Q: How does a small helical protein grip a surface where greasy and aromatic side chains lie among charged ones? The target is an XRE-family helix-turn-helix domain from a DNA-binding transcriptional regulator of Flavobacteriales.

Target sequence: MKKVKIEIEVYFISVQIFERRKKLGLTQLELANKLNISRASISNIEKGRHDISLEMLEKLCNLFKCSSTDLLGF

Starting minibinder, 80 residues: SDEEKLELMKLIAEVVKLFLEILQDDDATAEEYEEIIKEIREIHKEIPKFDDEELKKIAKRLRKVRDIARKRVKEKKAAQ

Structure prediction before any mutation:
Amino acid sequence: MKKVKIEIEVYFISVQIFERRKKLGLTQLELANKLNISRASISNIEKGRHDISLEMLEKLCNLFKCSSTDLLGF
Amino acid sequence: SDEEKLELMKLIAEVVKLFLEILQDDDATAEEYEEIIKEIREIHKEIPKFDDEELKKIAKRLRKVRDIARKRVKEKKAAQ
């Protein structure tokens, strides 16, 4: 149960990142450039293939101008 | 029961993962998939409150959604 719950939370974070990037009108490449990571990394993040580090979460919150609660859902 | 909750959580995980494969920048239906994901997120939050009858009903609905999502992913891969 704990492992499945963690998977679900990663997938919901991925959806939040996709939605917020789209609302800002950014391509995956533009977001990757702003975060100084590869476009492939953004693609993997948005597909739920990567856990988000605390450092990346902070960068995303600053860029999207939201709180960590907004991305994590808790 | 914990078993029914785990089964529902596994269904949720699979459905949302399938929807992540469907969501693309140029997909005109992306808004519809995002709306369904929001509903699924609310279900996930409320799982502790549901009895087994409610859990079974929700799982039945999610299996139908899963089957539709699986078909949609297969169609997108065939079109590549």
């Amino acid at each position: 149960m704990k492992k499945v719950k963690i998977e679900i939370e990663v997938y919901f974070i991925s959806v939040q990142i996709f939605e917020r990037r789209k609302k800002l009108g950014l391509t995956q490449l533009e977001l990757a450039n702003k975060l100084n990571i590869s476009r492939a990394s953004i693609s993997n993040i948005e597909k739920g293939r990567h856990d988000i580090s605390l450092e990346m979460l902070e960068k995303l919150c600053n860029l999207f101008k939201c709180s960590s609660t907004d991305l994590l859902g808790f | 029961s914990d078993e029914e909750k785990l089964e529902l959580m596994k269904l949720i995980a699979e459905v949302v993962k399938l929807f992540l494969e469907i969501l693309q920048d140029d997909d005109a239906t992306a808004e519809e998939y995002e709306e369904i994901i929001k509903e699924i997120r609310e279900i996930h939050k409320e799982i502790p409150k549901f009895d087994d009858e409610e859990l079974k009903k929700i799982a039945k609905r999610l299996r139908k959604v899963r089957d539709i999502a699986r078909k949609r992913v297969k169609e997108k891969k065939a079109a590549q």

A: It has to cover nonpolar surface with side chains that fit, while leaving charges near water or a partner. All structures and binding effects here are computed predictions, not laboratory measurements.

Q: The first variant has M9L, L23F and K74A. In binder helix 1, Met9 touches target Met1, Val4, Lys5 and Ile8, and Leu23 touches target Phe18. Lys74, in helix 3, has no steady partner. Would ordering it give me a better binder?

A: No, a worse one is predicted, so the starting design stays. The model cannot place the variant reliably, leaving no contacts to explain the loss.

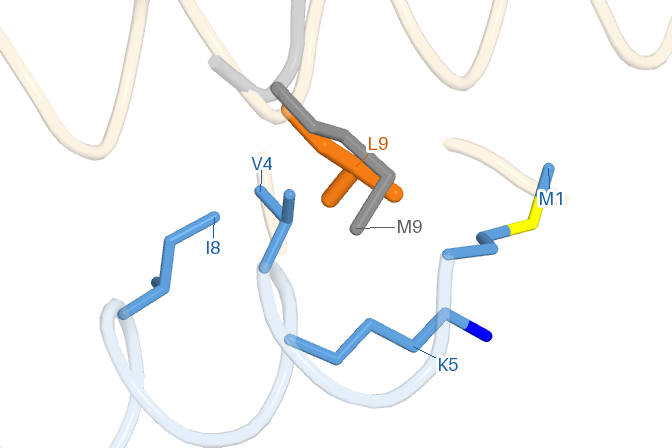
M9L beside target Met1, Val4, Lys5 and Ile8, with the old side chain gray, the new one orange and target residues blue. Each close-up shows one of several predicted models, with close polar atoms joined by dashes; the text counts only contacts that most of the models share.

Q: L23I changes that same neighbor of target Phe18, and R61Q replaces a helix 3 arginine with no steady contact. True or false: this outperforms the start.

A: True, by a large predicted margin, and both replacements carry forward. The binder shifts: Ile23 keeps target Phe18, Gln61 reaches target Phe12, and binder Lys5, Phe19 and Glu54 meet target Met1, Val15 and Lys5, respectively. A salt bridge to target Arg49 goes, but so does a like-charge encounter with target Glu19. Broader packing probably helps, though neither replacement can be credited alone.

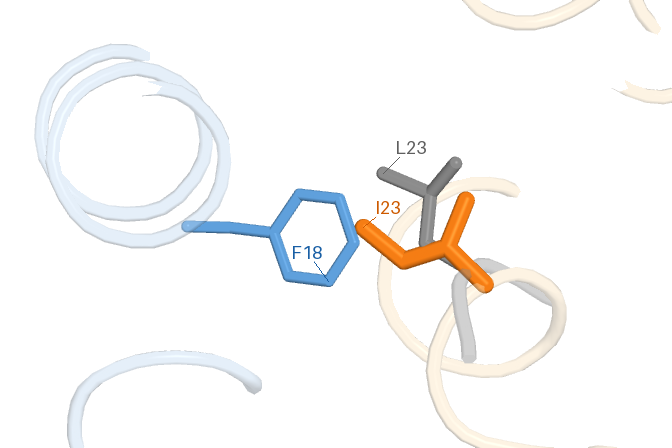
L23I beside target Phe18.

Q: Is the binder improved by V16F, K57M and K64A? Val16, in helix 1, touches target Tyr11 and Phe12. In helix 3, Lys57 lacks a steady partner and Lys64 grazes target Gln16.

A: It appears so in the prediction, making this the best design so far. Phe16 lies against target Ile8, Tyr11 and Phe12, Met57 against target Phe74, and Ala64 against target Phe12. Gln61 gains a hydrogen bond to the backbone of target Leu72. Together, the nonpolar replacements plausibly bury the aromatic patch better.

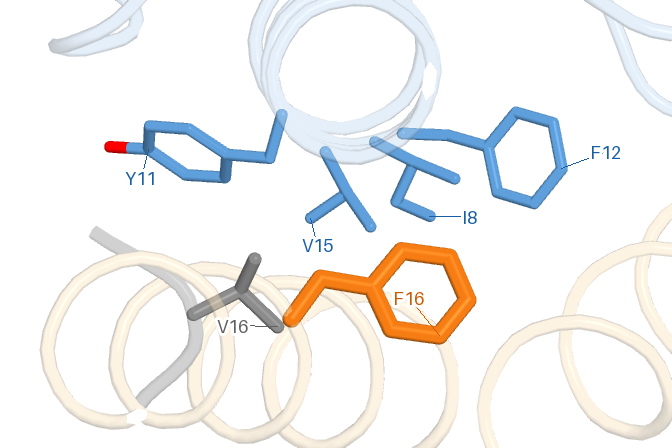
V16F among target Ile8, Tyr11, Phe12 and Val15.

Q: Are L20F and E54Q a gain or a loss? Leu20, in helix 1, sits against target Ser14, Val15, Glu46 and Lys47. Glu54, in helix 3, forms a salt bridge with target Lys5.

A: A large predicted loss, and neither is kept. No dependable binding arrangement emerges. The ring may be too big for leucine's space, although a charge is removed too.

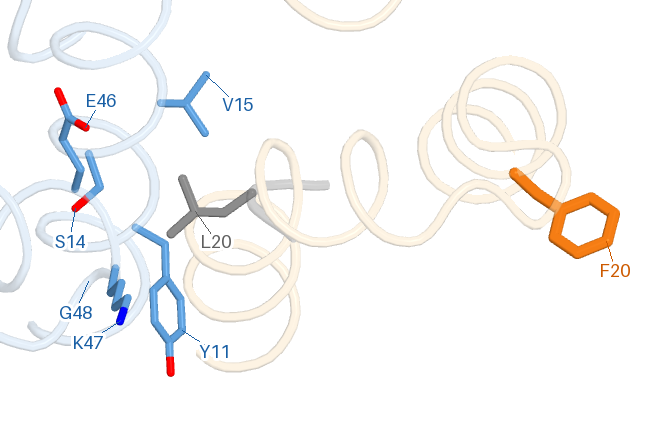
L20F overlaid on the earlier pose, near target Ser14, Val15, Glu46 and Lys47.

Q: Predict how A13L, M57P and R72V affect complex formation. Ala13, in helix 1, grazes target Val4, Glu7, Ile8 and Tyr11. Met57 covers target Phe74, and Arg72, in helix 3, pairs with target Glu19.

A: It is predicted to be disfavored relative to the best design so far. Leu13 settles against alanine's neighbors, but Pro57 only skims target Gly73 and Phe74, and Val72 loses the salt bridge. Those losses, with proline's tendency to disrupt helices, may outweigh the added packing.

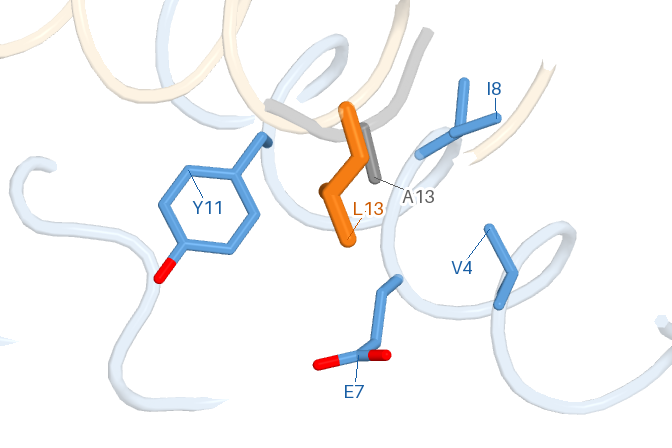
A13L beside target Val4, Glu7, Ile8 and Tyr11.

Q: Do E54V and I58V cost us anything? Glu54 pairs with target Lys5, and nearby Ile58 brushes target Ile8.

A: No cost; predicted binding holds about level, and the design stays as it is. Val54 still touches target Lys5, and Val58 still brushes target Ile8. That salt bridge therefore seems dispensable.

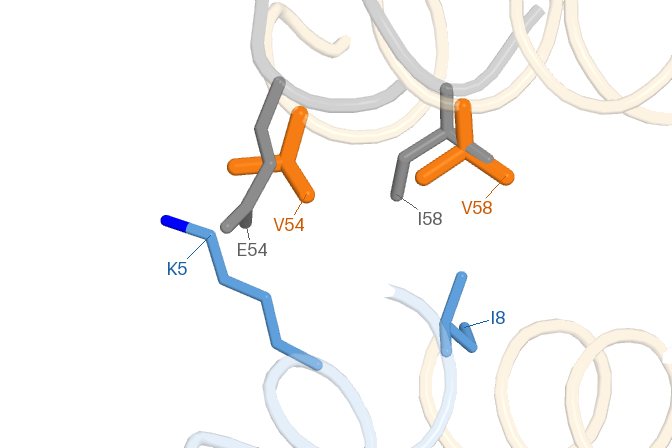
E54V and I58V beside target Lys5 and Ile8.

Q: Would ordering I23F, E54Y and K60Y give me a better binder? Ile23 touches target Val15 and Phe18, Glu54 pairs with target Lys5, and Lys60, in helix 3, grazes target Gly73.

A: No, a far worse one is expected. Phe23 extends to target Glu19, which loses its salt bridge with binder Arg72. The tyrosines keep their predecessors' neighbors. The ring at 23 may crowd out that charge pair, but its effect is not isolated.

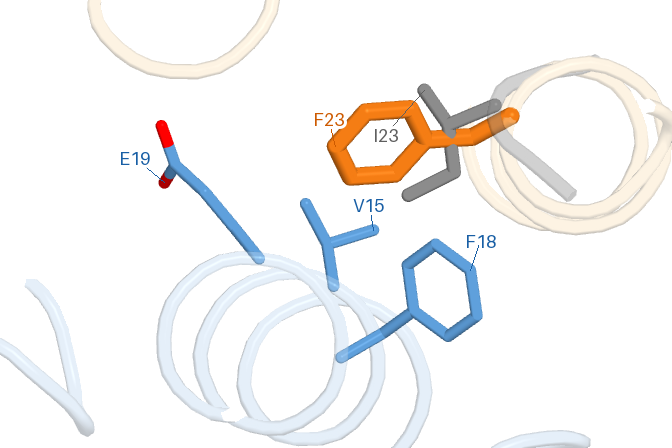
I23F beside target Val15, Phe18 and Glu19.

Q: Take A13P, Q24I and R72Y. Ala13 lightly meets the target around Ile8, Gln24 touches target Phe18 and hydrogen-bonds to the backbone of target Glu46, and Arg72 pairs with target Glu19. True or false: this beats the best design so far.

A: False, it is predicted to underperform badly, with no reliable placement. Possible causes are a proline within helix 1 and the removal of two polar anchors.

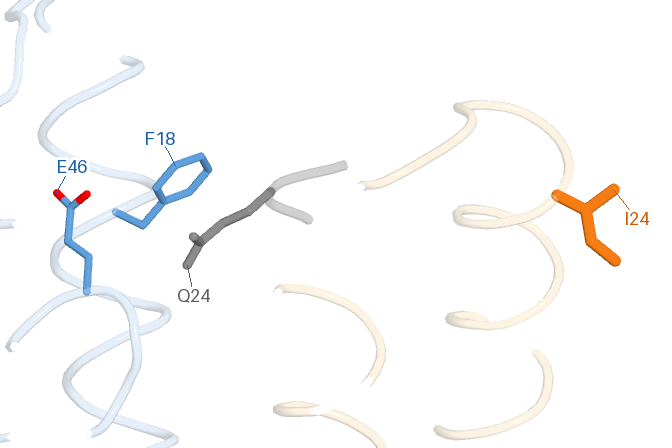
Q24I overlaid on the earlier pose, near target Phe18 and Glu46.

Q: Is the binder improved by K17R and I23P? In helix 1, Lys17 rests on target Tyr11, and Ile23 on target Val15 and Phe18.

A: It appears not; modelled binding worsens sharply, and the binder's position is uncertain. Proline lacks the backbone hydrogen that helices use for bonding, making it a likelier culprit than the conservative arginine.

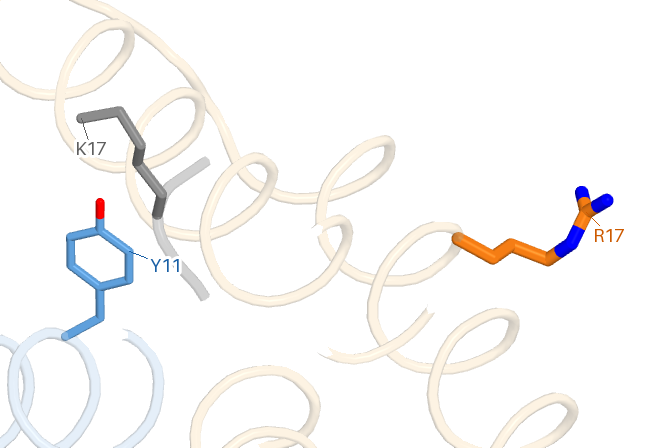
K17R overlaid on the earlier pose, near target Tyr11.

Q: Gain or loss for A13V, L20V and I23R? Ala13 skims the target around Ile8, Leu20 lies among target Ser14, Val15, Glu46 and Lys47, and Ile23 covers target Val15 and Phe18.

A: Seemingly a large loss in computed binding. The binder shifts, with Val13 on target Glu7 and Ile8, and Val20 on target Tyr11 and Lys47. Arg23 touches target Phe18 and hydrogen-bonds to the backbone of target Glu46. However, Phe16 leaves target Phe12 and Phe19 leaves target Val15, suggesting that the new contacts cannot replace central packing.

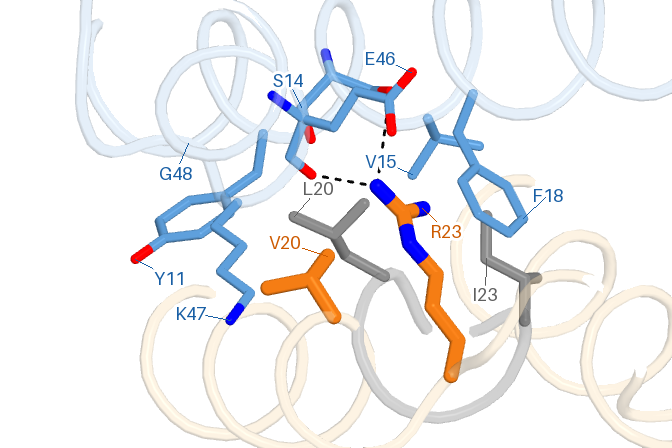
L20V and I23R among target Tyr11, Val15, Phe18, Glu46 and Lys47.

Q: Predict the effect of K17Y, Q61G and R72K. Lys17 touches target Tyr11, Gln61 meets target Phe12, Gly73 and the Leu72 backbone, and Arg72 pairs with target Glu19.

A: Complex formation is predicted to be strongly disfavored. Tyr17 keeps target Tyr11, but Gly61 and Lys72 hardly reach target Phe12 and Glu19, respectively. Losing the hydrogen bond and salt bridge probably hurts, and glycine may loosen the helix.

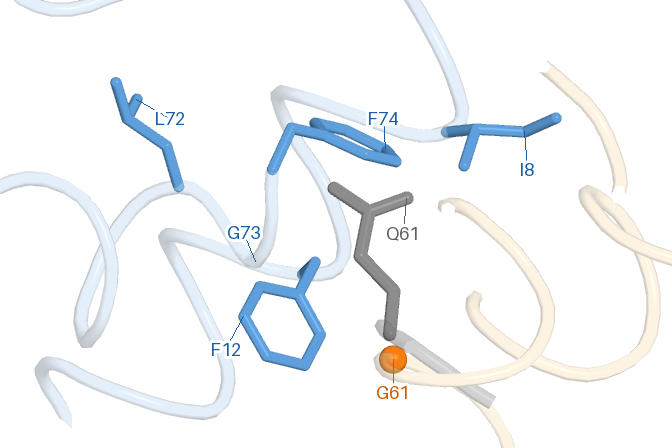
Q61G near target Phe12, Leu72, Gly73 and Phe74.

Q: Do D2M, K60Q and I68L cost any binding? Asp2, early in helix 1, brushes target Met1. In helix 3, Lys60 grazes target Gly73 and Ile68 touches target Glu19.

A: No, predicted binding improves, and all three join the best design so far. Met2 rests on target Met1, Gln60 reaches target Phe74, and Leu68 keeps target Glu19. Closer packing at the edges may explain their joint gain.

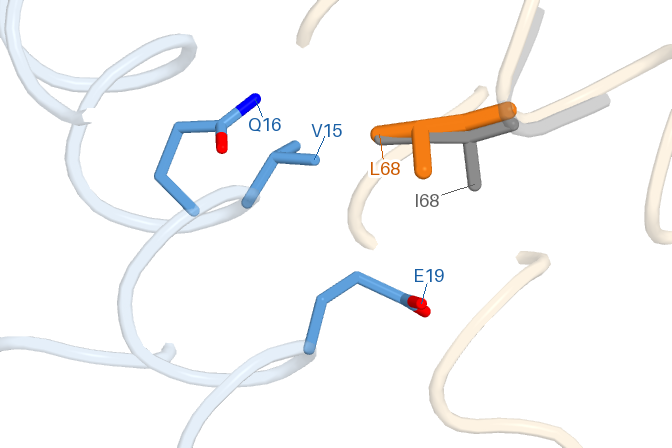
I68L beside target Val15, Gln16 and Glu19.

Q: Would ordering M2D, K10Q and M57R give me a better binder? Met2, Lys10 and Met57 touch target Met1, Val4 and Phe74, respectively.

A: No, a far worse one is predicted, without a trustworthy arrangement to inspect. A charge at 57 may suit target Phe74 less well than methionine does, but the cause is unresolved.

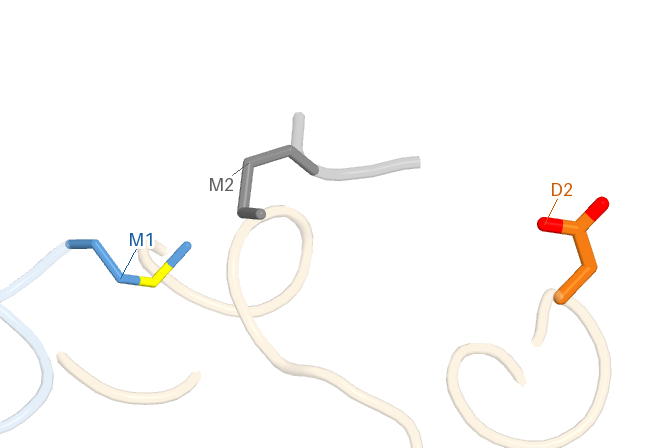
M2D overlaid on the earlier pose, near target Met1.

Q: L6W and I12F enlarge two helix 1 residues, which touch target Met1 and Ile8, respectively. True or false: this variant comes out ahead.

A: False, it is expected to fall far behind. Trp6 reaches target Met1 and Val4, and binder Phe12 keeps target Ile8, while Met9 loses target Val4. Crowding is plausible, though these contacts hardly explain so large a drop.

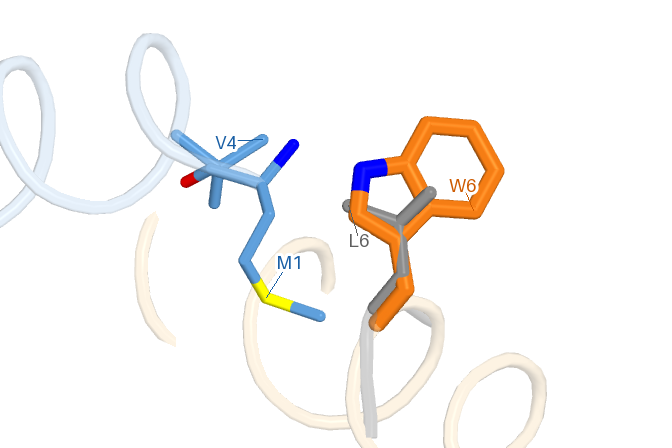
L6W beside target Met1 and Val4.

Q: Is the binder improved by L20Y and R72N? Leu20 now touches target Ser14, Val15 and Lys47, and Arg72 pairs with target Glu19.

A: It appears not; computed binding worsens greatly, and no clear placement emerges. Tyrosine may be too bulky, and short, neutral asparagine cannot form the salt bridge.

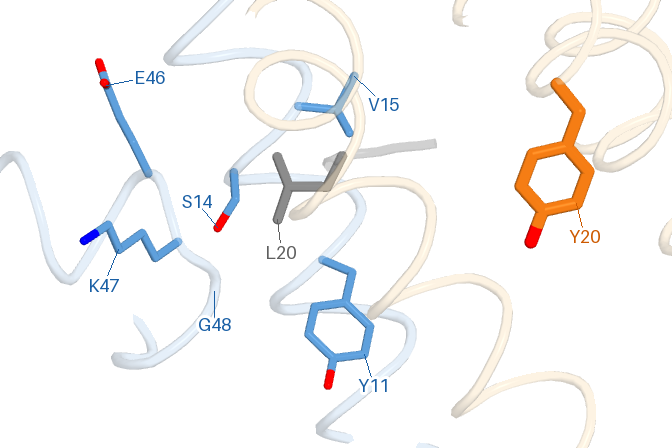
L20Y overlaid on the earlier pose, near target Ser14, Val15 and Lys47.

Q: Are K5F and L20W a gain or a loss? Binder Lys5, in helix 1, touches target Met1, while Leu20 meets target Ser14, Val15 and Lys47.

A: Seemingly a heavy loss, by prediction. Phe5 keeps target Met1, and Trp20 spreads over target Tyr11, Ser14, Val15 and Glu46. Binder Gln24 loses its hydrogen bond, and binder Met2 and Met9 lose packing. Tryptophan may wedge the helix out of its seat.

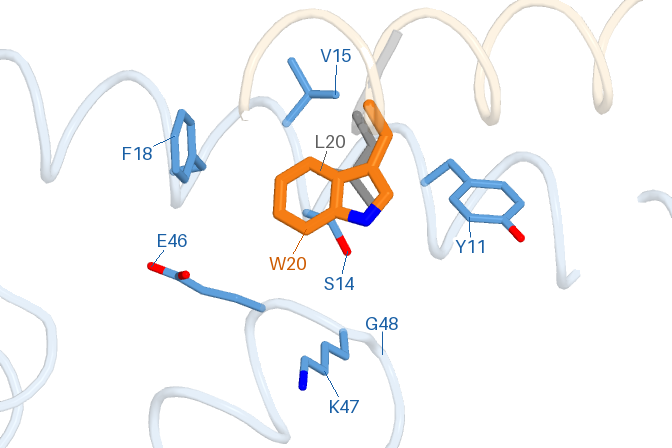
L20W among target Tyr11, Ser14, Val15 and Glu46.

Q: Do M2D, M9L and I12V cost us anything? Met2 touches target Met1, Met9 spans target Met1, Val4, Lys5 and Ile8, and Ile12 touches target Ile8.

A: No cost; modelled binding is about the same, and they are not adopted. Asp2 only brushes target Met1, while Leu9 and Val12 preserve the old contacts. This suggests that M9L and M2D are not the main causes of the earlier losses.

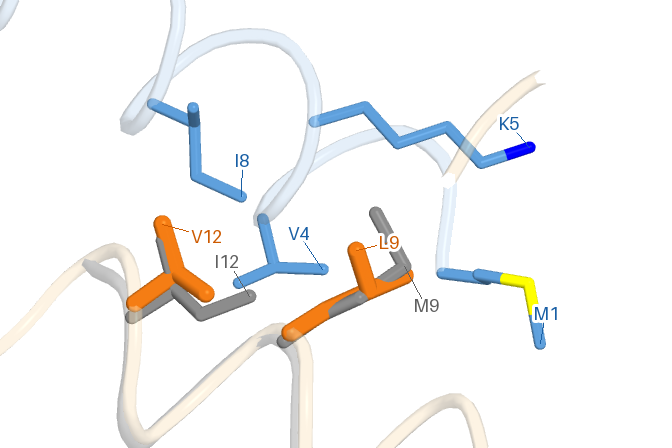
M9L and I12V beside target Met1, Val4, Lys5 and Ile8.

Q: Which design is best overall?

A: The one carrying D2M, V16F, L23I, K57M, K60Q, R61Q, K64A and I68L. It is predicted to bind far better than the start, with a confidently modelled interface.

Final sequence: SMEEKLELMKLIAEVFKLFLEIIQDDDATAEEYEEIIKEIREIHKEIPKFDDEELKMIAQQLRAVRDLARKRVKEKKAAQ

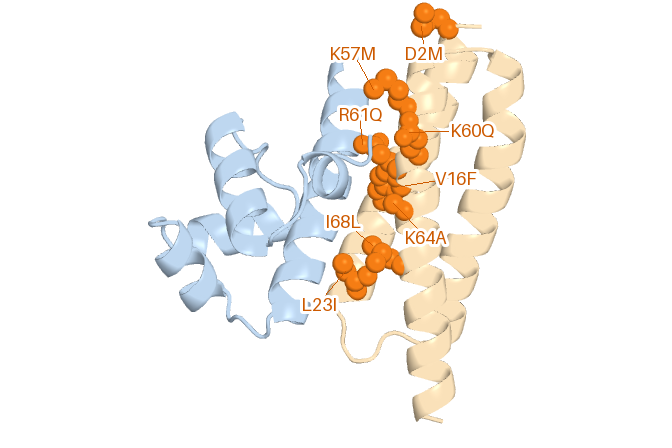
The final complex, with the target pale blue, the binder pale orange and side chains that differ from the start as orange spheres.

Q: What does this target want from a binder?

A: The predictions favor fitted nonpolar packing from helices 1 and 3, though grouped replacements leave individual preferences inferred. Helix 1 supplies aromatic Phe16 for target Ile8, Tyr11 and Phe12, and medium aliphatic Leu20 and Ile23 around target Val15 and Phe18. Helix 3 supplies flexible Met57 and neutral Gln60 for target Phe74, and small Ala64 for target Phe12.

They also favor polar anchors: Gln24 and Gln61 bonding to the target backbone at Glu46 and Leu72, and Arg72 pairing with target Glu19. Binder positions 2, 9, 12, 54 and 58 seem to tolerate some change. The predictions argue against aromatic rings at 20 or 23, enlarging 6 and 12 together, prolines in the contacting helices, and trading away those anchors.